User: What chemical problem does a bacterial DUF3892 domain-containing protein pose for an antibody Fv? Numbering is sequential along each chain.

Target: MADARVTCISKPNPQSPHEHITHLGNPAADWMWTREQVIQSIDAKTNTFYVLDPSTGKRADIGVVRDAGKAPYLRTHADGRWNNNLLALNQCPL

Starting Fv: VH: EVQLQQFGAELVKPGASVKISCKASGYTFTDYNMDWVKQSHGKSLEWIGDIDPVDGDTVYNQKFKGKATLTVDKSSSTAYMELRSLTSEDTAIYYCARKKGSGLDHWGQGTSVTVSS VL: DIVMTQSPSSLSVSAGEKVTMSCKSSQSIYEDVPQADLLAWYQQKPGQPPKLLISGASKRQSGVPDRFTGSGSGTDFTLTISSVQAEDLAVYYCQNNKDRRGTFGAGTKLELK

The predicted pose of the binder on its target:
Amino acid sequence: MADARVTCISKPNPQSPHEHITHLGNPAADWMWTREQVIQSIDAKTNTFYVLDPSTGKRADIGVVRDAGKAPYLRTHADGRWNNNLLALNQCPL
Amino acid sequence: EVQLQQFGAELVKPGASVKISCKASGYTFTDYNMDWVKQSHGKSLEWIGDIDPVDGDTVYNQKFKGKATLTVDKSSSTAYMELRSLTSEDTAIYYCARKKGSGLDHWGQGTSVTVSS
Amino acid sequence: DIVMTQSPSSLSVSAGEKVTMSCKSSQSIYEDVPQADLLAWYQQKPGQPPKLLISGASKRQSGVPDRFTGSGSGTDFTLTISSVQAEDLAVYYCQNNKDRRGTFGAGTKLELK
Repeated sequence: MADARVTCISKPNPQSPHEHITHLGNPAADWMWTREQVIQSIDAKTNTFYVLDPSTGKRADIGVVRDAGKAPYLRTHADGRWNNNLLALNQCPL
Repeated sequence: EVQLQQFGAELVKPGASVKISCKASGYTFTDYNMDWVKQSHGKSLEWIGDIDPVDGDTVYNQKFKGKATLTVDKSSSTAYMELRSLTSEDTAIYYCARKKGSGLDHWGQGTSVTVSS
Repeated sequence: DIVMTQSPSSLSVSAGEKVTMSCKSSQSIYEDVPQADLLAWYQQKPGQPPKLLISGASKRQSGVPDRFTGSGSGTDFTLTISSVQAEDLAVYYCQNNKDRRGTFGAGTKLELK
């Protein structure tokens, strides 16, 4: 099981919420996956994913949010709580 | 344009230490790990180690544990390598290089360290 | 650490000939993320730092001529130069980067007759 740092996301607009993130990636490690690929990998327990705050060094793990009747999406969590560290990442390059 | 600037040549005596620098520009310093590579004259490349500039975490070639210490200064976008207890076996060119994916895509010009009695 | 073994140690060929050189890792260097073999090839000319030619075993870097081809997977990798040019006189190194550990092979020296 690889543990992969995410450094960028893709979403339609700067104000888009977590539900609208379409891709996660790390250009420095040469990968960009769809959220579906990341969700599938987490569910299969083949990889884990995280965000690292470049100013503090603090880690937040990425988990799958499953609300009834809605498509699953990704969000970071730390200390037993969801947070917004994923939304703070830069846009992935095209 | 990505640049890794290394300075000078160092002439040092056996038993001394030296700290060499690598100043990065043209990219976000905290997005890419920095590697250090040794090359003795006429010899192959030897990987020394890797440092994550976000938290200073390092991975070393076992051969260089106790010999090399890698550090970074995020505020100046500068990576450092200290070599201690120098011997003639440490005479070499030392490169810093940015790691991207499976390769080192940008290299400094190298710092020549000469250990002379 | 993963040992990288390059062969041959040197080659002497005429301009225009095809050259193939080998790099073997002591164990698999494949990683699930990014789903690639973490192998790089470098060219080093005298007095210069190395230049990255190939990453991910087969991905040619920008500005690298089409005559350079990386191939292989698992533990066996090959760099091919389809028609050697005079400027290709250099030492060629492979490097694994699995688990942040960037060990090099000993190099293959290419000489022109």

Advisor: The site mixes exposed backbone, nonpolar patches and charges of both signs, so a binder has to cover hydrophobic surface without stranding polar groups. All structures and binding outcomes here come from calculation, and none is measured. Residues marked VH or VL are the binder's, and the rest are the target's.

At the start, VH Y32 rests on A28 in a helical stretch, and VH K100 forms a salt bridge with D30 just beyond it. VH V54 covers L52 and P54, while VL V33 lies against A4, W31, W33 and N47.

User: What happens with VH D55->H and VH G101->K together?

Advisor: The pair is predicted to stabilize the complex greatly and becomes the baseline. In CDR-H2, the aspartate only grazes L52, whereas histidine lies against L52 and G57 and hydrogen bonds to the G57 backbone. In CDR-H3, lysine keeps glycine's backbone hydrogen bond with A28, adds contact with A29 and bonds to D30 through its own backbone.

Elsewhere, VH D31 gains a salt bridge with R5, while VH K100 loses a hydrogen bond to P27. The credit cannot be divided between the mutations.

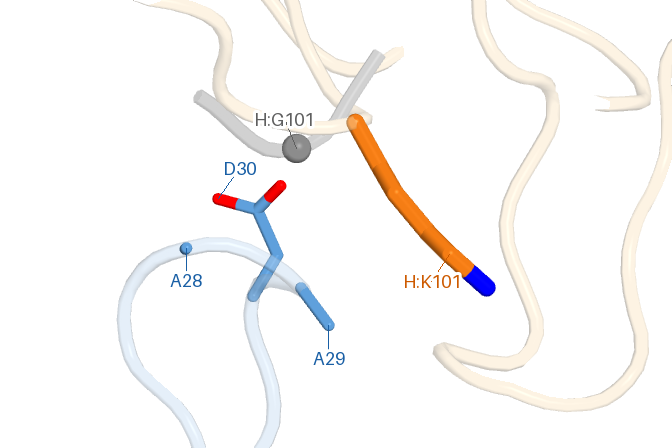
VH G101->K beside target A28, A29 and D30, with the old side chain in gray, the new one in orange and target residues in blue. The close-ups each come from a single predicted structure, whose polar contacts are dashed; the text counts only contacts that most of the models share.

User: And VH V54->E?

Advisor: That is a large predicted loss, so the baseline stays. This CDR-H2 valine sits against L52, and the glutamate design has no reliable pose. Placing a carboxylate on a nonpolar patch probably costs hydration with little in return.

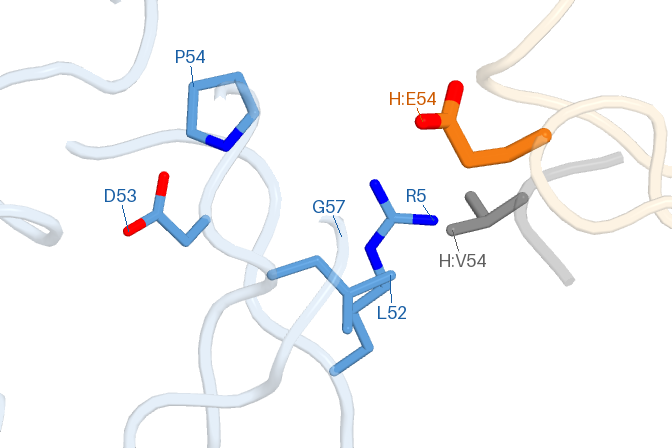
VH V54->E with target R5, L52, D53, P54 and G57.

User: How does VH Y32->H fare in CDR-H1?

Advisor: It scores below the baseline and is dropped. Both rings touch A28, so the contacts do not explain the difference. The smaller, more polar imidazole may cover the alanine less well.

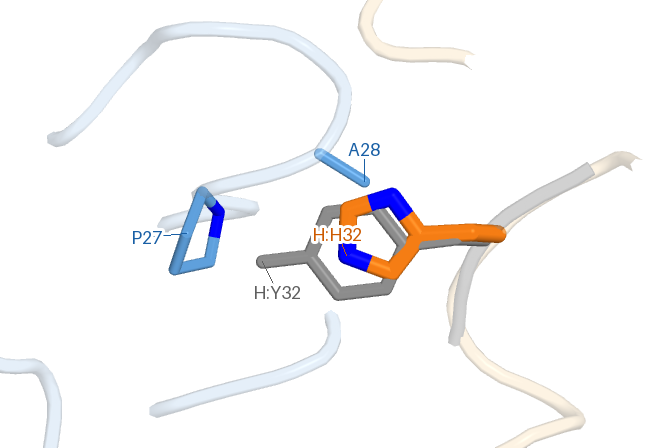
VH Y32->H near target P27 and A28.

User: What about VH Y32->I?

Advisor: The calculation strongly disfavors it, and tyrosine stays. The contact with A28 gives way to an uncertain pose. Hydrophobicity alone seems insufficient here, and together with histidine this suggests a need for a broad aromatic ring.

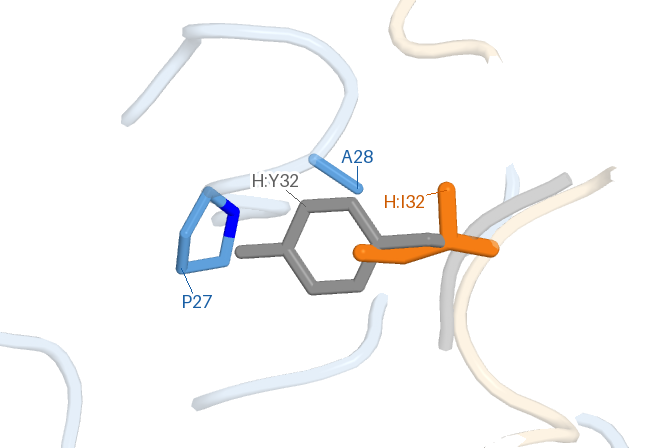
VH Y32->I alongside target P27 and A28.

User: What do VH D31->H and VH V54->A do together?

Advisor: They are predicted to destabilize the complex greatly, and neither is kept. Histidine in CDR-H1 retains the contact with T7 but gives up the salt bridge to R5. Alanine loses valine's hold on L52 and merely brushes R5, and VH T30 comes away from P54. Polar and nonpolar contacts go at once, so either mutation could be responsible.

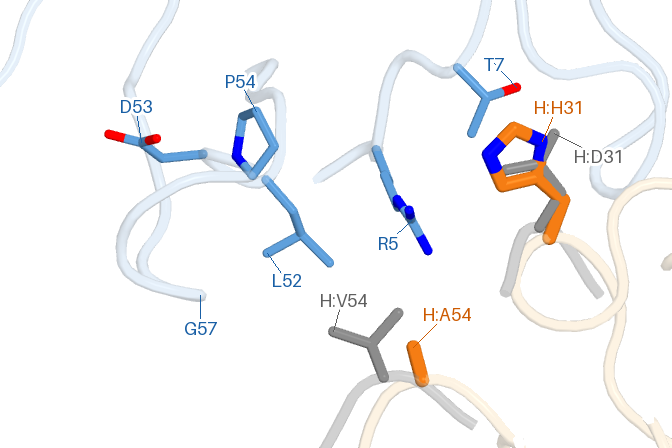
VH D31->H and VH V54->A with target R5, T7, L52 and P54.

User: What comes of VH K101->M?

Advisor: A predicted loss, so lysine remains. Methionine preserves the A28 hydrogen bond and the A29 contact, but the backbone bond to D30 disappears. It offers a similar flexible chain without the charge, which may matter near an aspartate.

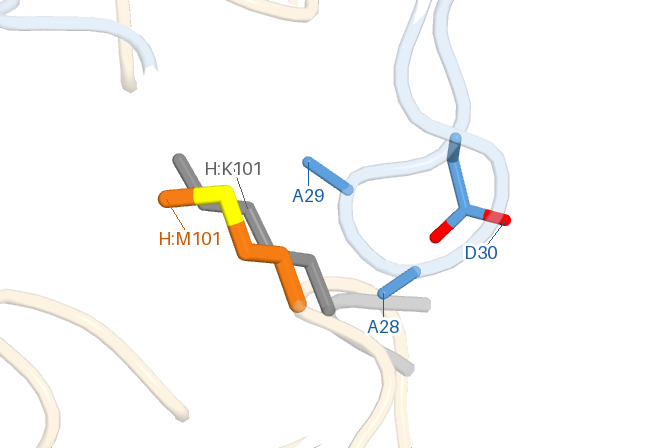
VH K101->M next to target A28, A29 and D30.

User: How about VH H55->M, VH K101->F and VH S102->H?

Advisor: This design scores far below the baseline and is set aside. No pose is dependable enough to show new contacts. The original residues hydrogen bond to G57, A28 and D30, with VH S102 engaging D30 through both backbone and side chain. Disturbing two loops may undo that network, but no single mutation can be blamed.

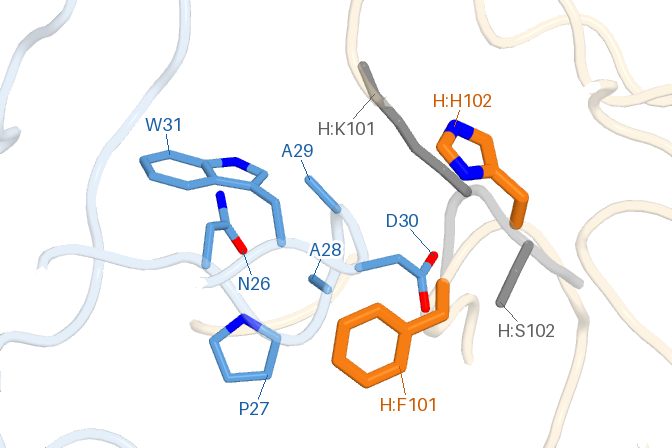
VH K101->F and VH S102->H laid onto the earlier design's pose, near target A28, A29, D30 and W31.

User: What does VH D31->N do?

Advisor: It is predicted to be helpful and joins the baseline. The salt bridge with R5 becomes a hydrogen bond, and the T7 contact persists. A neutral amide may satisfy the arginine while being cheaper to desolvate than a carboxylate. The earlier design with histidine here therefore need not have suffered simply from losing the charge.

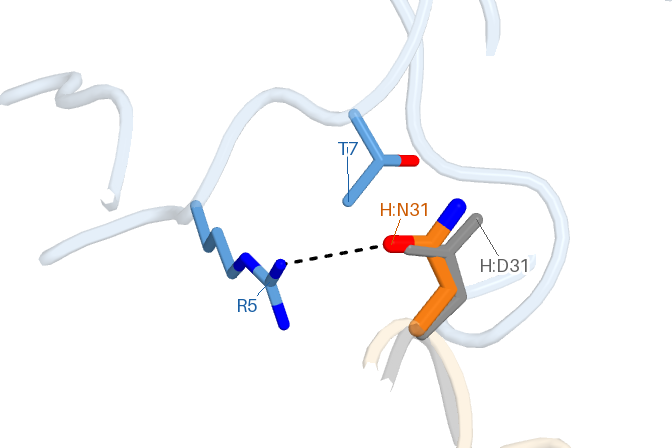
VH D31->N facing target R5 and T7.

User: And VH T30->F, VH D52->E and VL V33->I as a set?

Advisor: The calculation favors them, and all three are carried forward. Phenylalanine in CDR-H1 keeps threonine's backbone bond to R5 and its contact with P54, perhaps covering more of the proline ring. Neither acid at VH 52 touches the target consistently. In CDR-L1, isoleucine stays on W31 and W33, trading A2 and A4 for N47.

Meanwhile, framework residue VH K74 loses its hydrogen bond to P54, and VL Q35 leaves W33. Better nonpolar coverage might outweigh these losses, though no mutation is isolated.

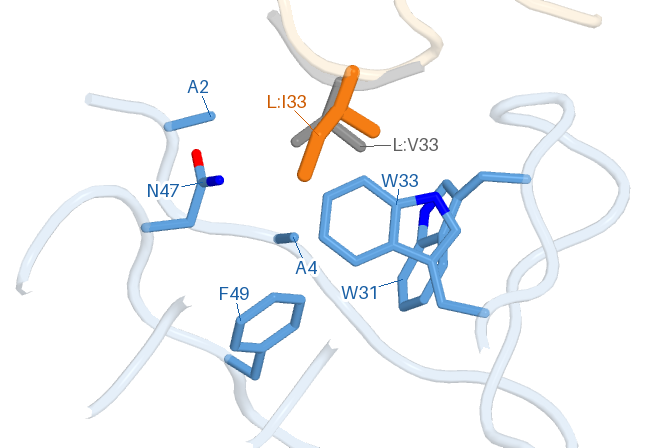
VL V33->I among target A2, A4, W31, W33, N47 and F49.

User: What is the outcome for VH Y32->S with VH V54->E?

Advisor: A large predicted loss, leaving the baseline unchanged. Tyrosine on A28 and valine on L52 and P54 are both replaced by polar residues, and the pose becomes unreliable. The glutamate is already strongly disfavored alone, so this says little about serine.

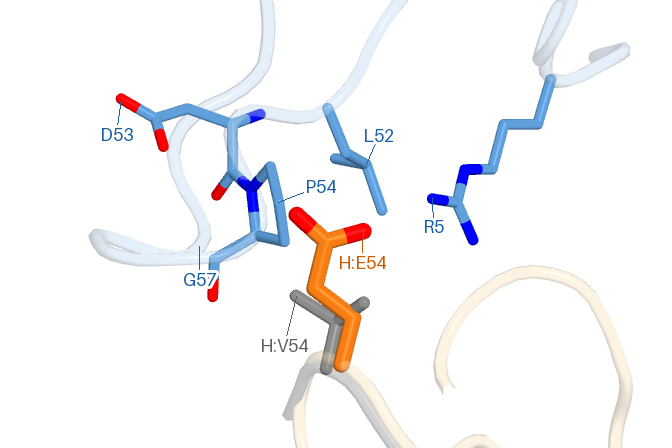
VH V54->E laid onto the earlier design's pose, with target L52, D53 and P54.

User: How do VH K99->V and VH K101->L compare with the baseline?

Advisor: They score below it and are discarded. VH 99 only skims A28 with either residue. Leucine at VH 101 holds the A28 and A29 contacts but, like methionine, loses the backbone bond to D30. CDR-H3 also sheds two positive charges, which may contribute.

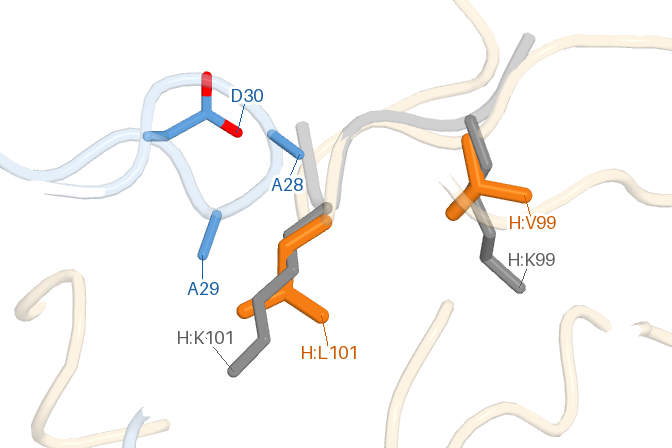
VH K101->L and VH K99->V near target A28, A29 and D30.

User: What about VH S102->K?

Advisor: It is predicted to be harmless, scoring about level with the baseline, which keeps serine. The backbone bond to D30 survives, while the side-chain hydrogen bond becomes a packing contact, and VL Q35 returns to W33. No new salt bridge appears, so extra positive charge near D30 is not automatically rewarded.

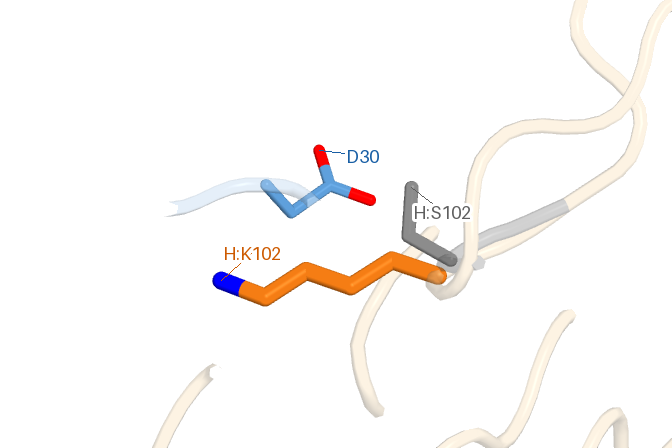
VH S102->K beside target D30.

User: And VH K101->H?

Advisor: Histidine is disfavored by the calculation, so lysine stays. All of the position's contacts with A28, A29 and D30 remain, and VL I33 adds one with F49, so the contacts do not account for the result. Histidine is mostly neutral, and the common thread with methionine and leucine may be the missing charge.

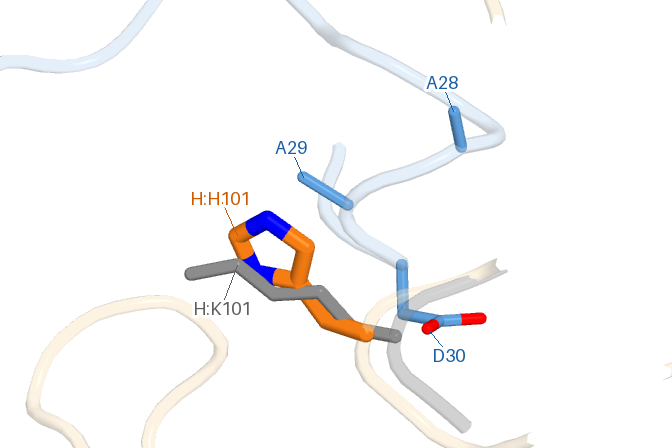
VH K101->H against target A28, A29 and D30.

User: What happens with VH K100->Y and VH K101->G?

Advisor: They are predicted to destabilize the complex and are not adopted. Tyrosine lies on P27 and A28 but gives up the salt bridge to D30, and glycine retains only the A28 backbone bond. VH S102 and VL P34 also lose hold of D30. A new salt bridge from VL K59 to that aspartate apparently does not compensate.

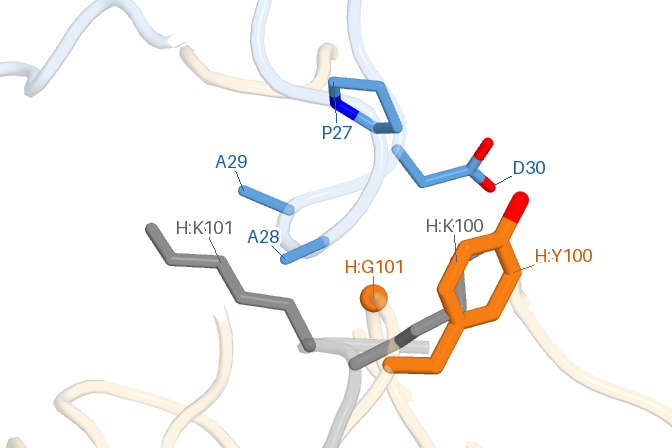
VH K100->Y and VH K101->G with target P27, A28, A29 and D30.

User: How do VH E52->D, VH K99->L and VH K101->G fare?

Advisor: The set is predicted to be very harmful, and the baseline stands. VH 52 still has no consistent target contact, and VH 99 still only grazes A28. With glycine, the contacts from VH 101 to A29 and D30 vanish. VH S102 and VL P34 again release D30, although VH K100 regains its bond to P27. Both designs restoring glycine show this release, suggesting that a side chain here helps position the loop, though other mutations accompany it each time.

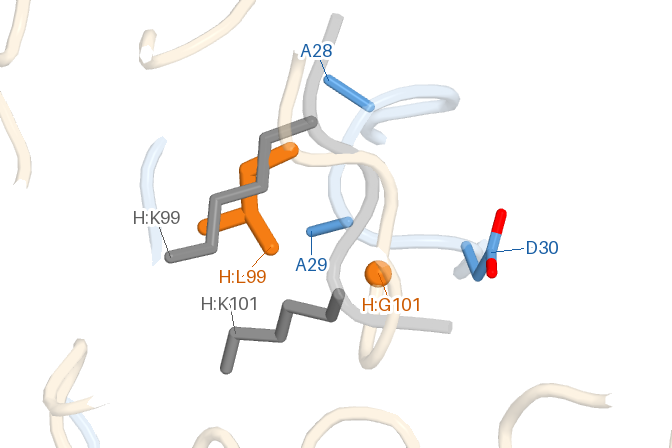
VH K101->G and VH K99->L beside target A28, A29 and D30.

User: Which design comes out best overall?

Advisor: It is the one carrying VH T30->F, VH D31->N, VH D52->E, VH D55->H, VH G101->K and VL V33->I. It scores far above the start, and its interface is predicted with confidence.

Final Fv: VH: EVQLQQFGAELVKPGASVKISCKASGYTFFNYNMDWVKQSHGKSLEWIGDIEPVHGDTVYNQKFKGKATLTVDKSSSTAYMELRSLTSEDTAIYYCARKKKSGLDHWGQGTSVTVSS VL: DIVMTQSPSSLSVSAGEKVTMSCKSSQSIYEDIPQADLLAWYQQKPGQPPKLLISGASKRQSGVPDRFTGSGSGTDFTLTISSVQAEDLAVYYCQNNKDRRGTFGAGTKLELK

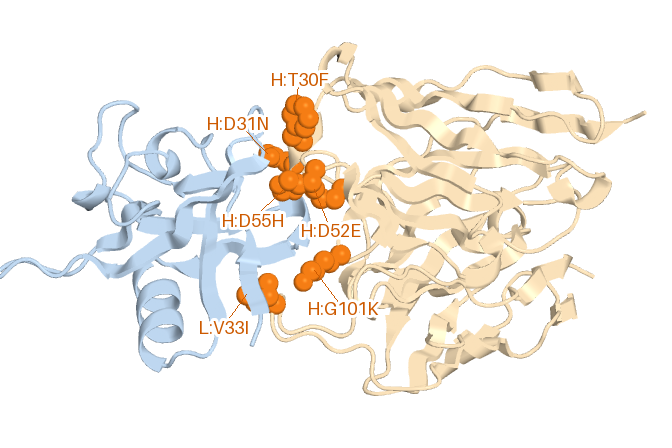
The whole final complex, with the target in pale blue, the binder in pale orange and side chains that differ from the start as orange spheres.

User: What does this target want from a binder?

Advisor: Around A28, A29 and D30, the predictions favor a large aromatic ring at VH Y32, a salt bridge from VH K100, and lysine at VH 101, where the backbone hydrogen bonds to the target. VH 102 accepts serine or lysine.

At L52, P54 and G57, they favor nonpolar VH V54 beside a ring that can hydrogen bond, VH H55. At R5 and T7, they prefer the neutral amide of VH N31 to an acid. Hydrophobic VH F30 on P54 and VL I33 on W31 and W33 complete the interface, though these two, like VH H55, are supported only in combination with other mutations.

The predictions argue against an acid at VH 54, a smaller ring or branched aliphatic side chain at VH 32, neutral replacements for VH K101, and changes that loosen the hold of CDR-H3 on D30.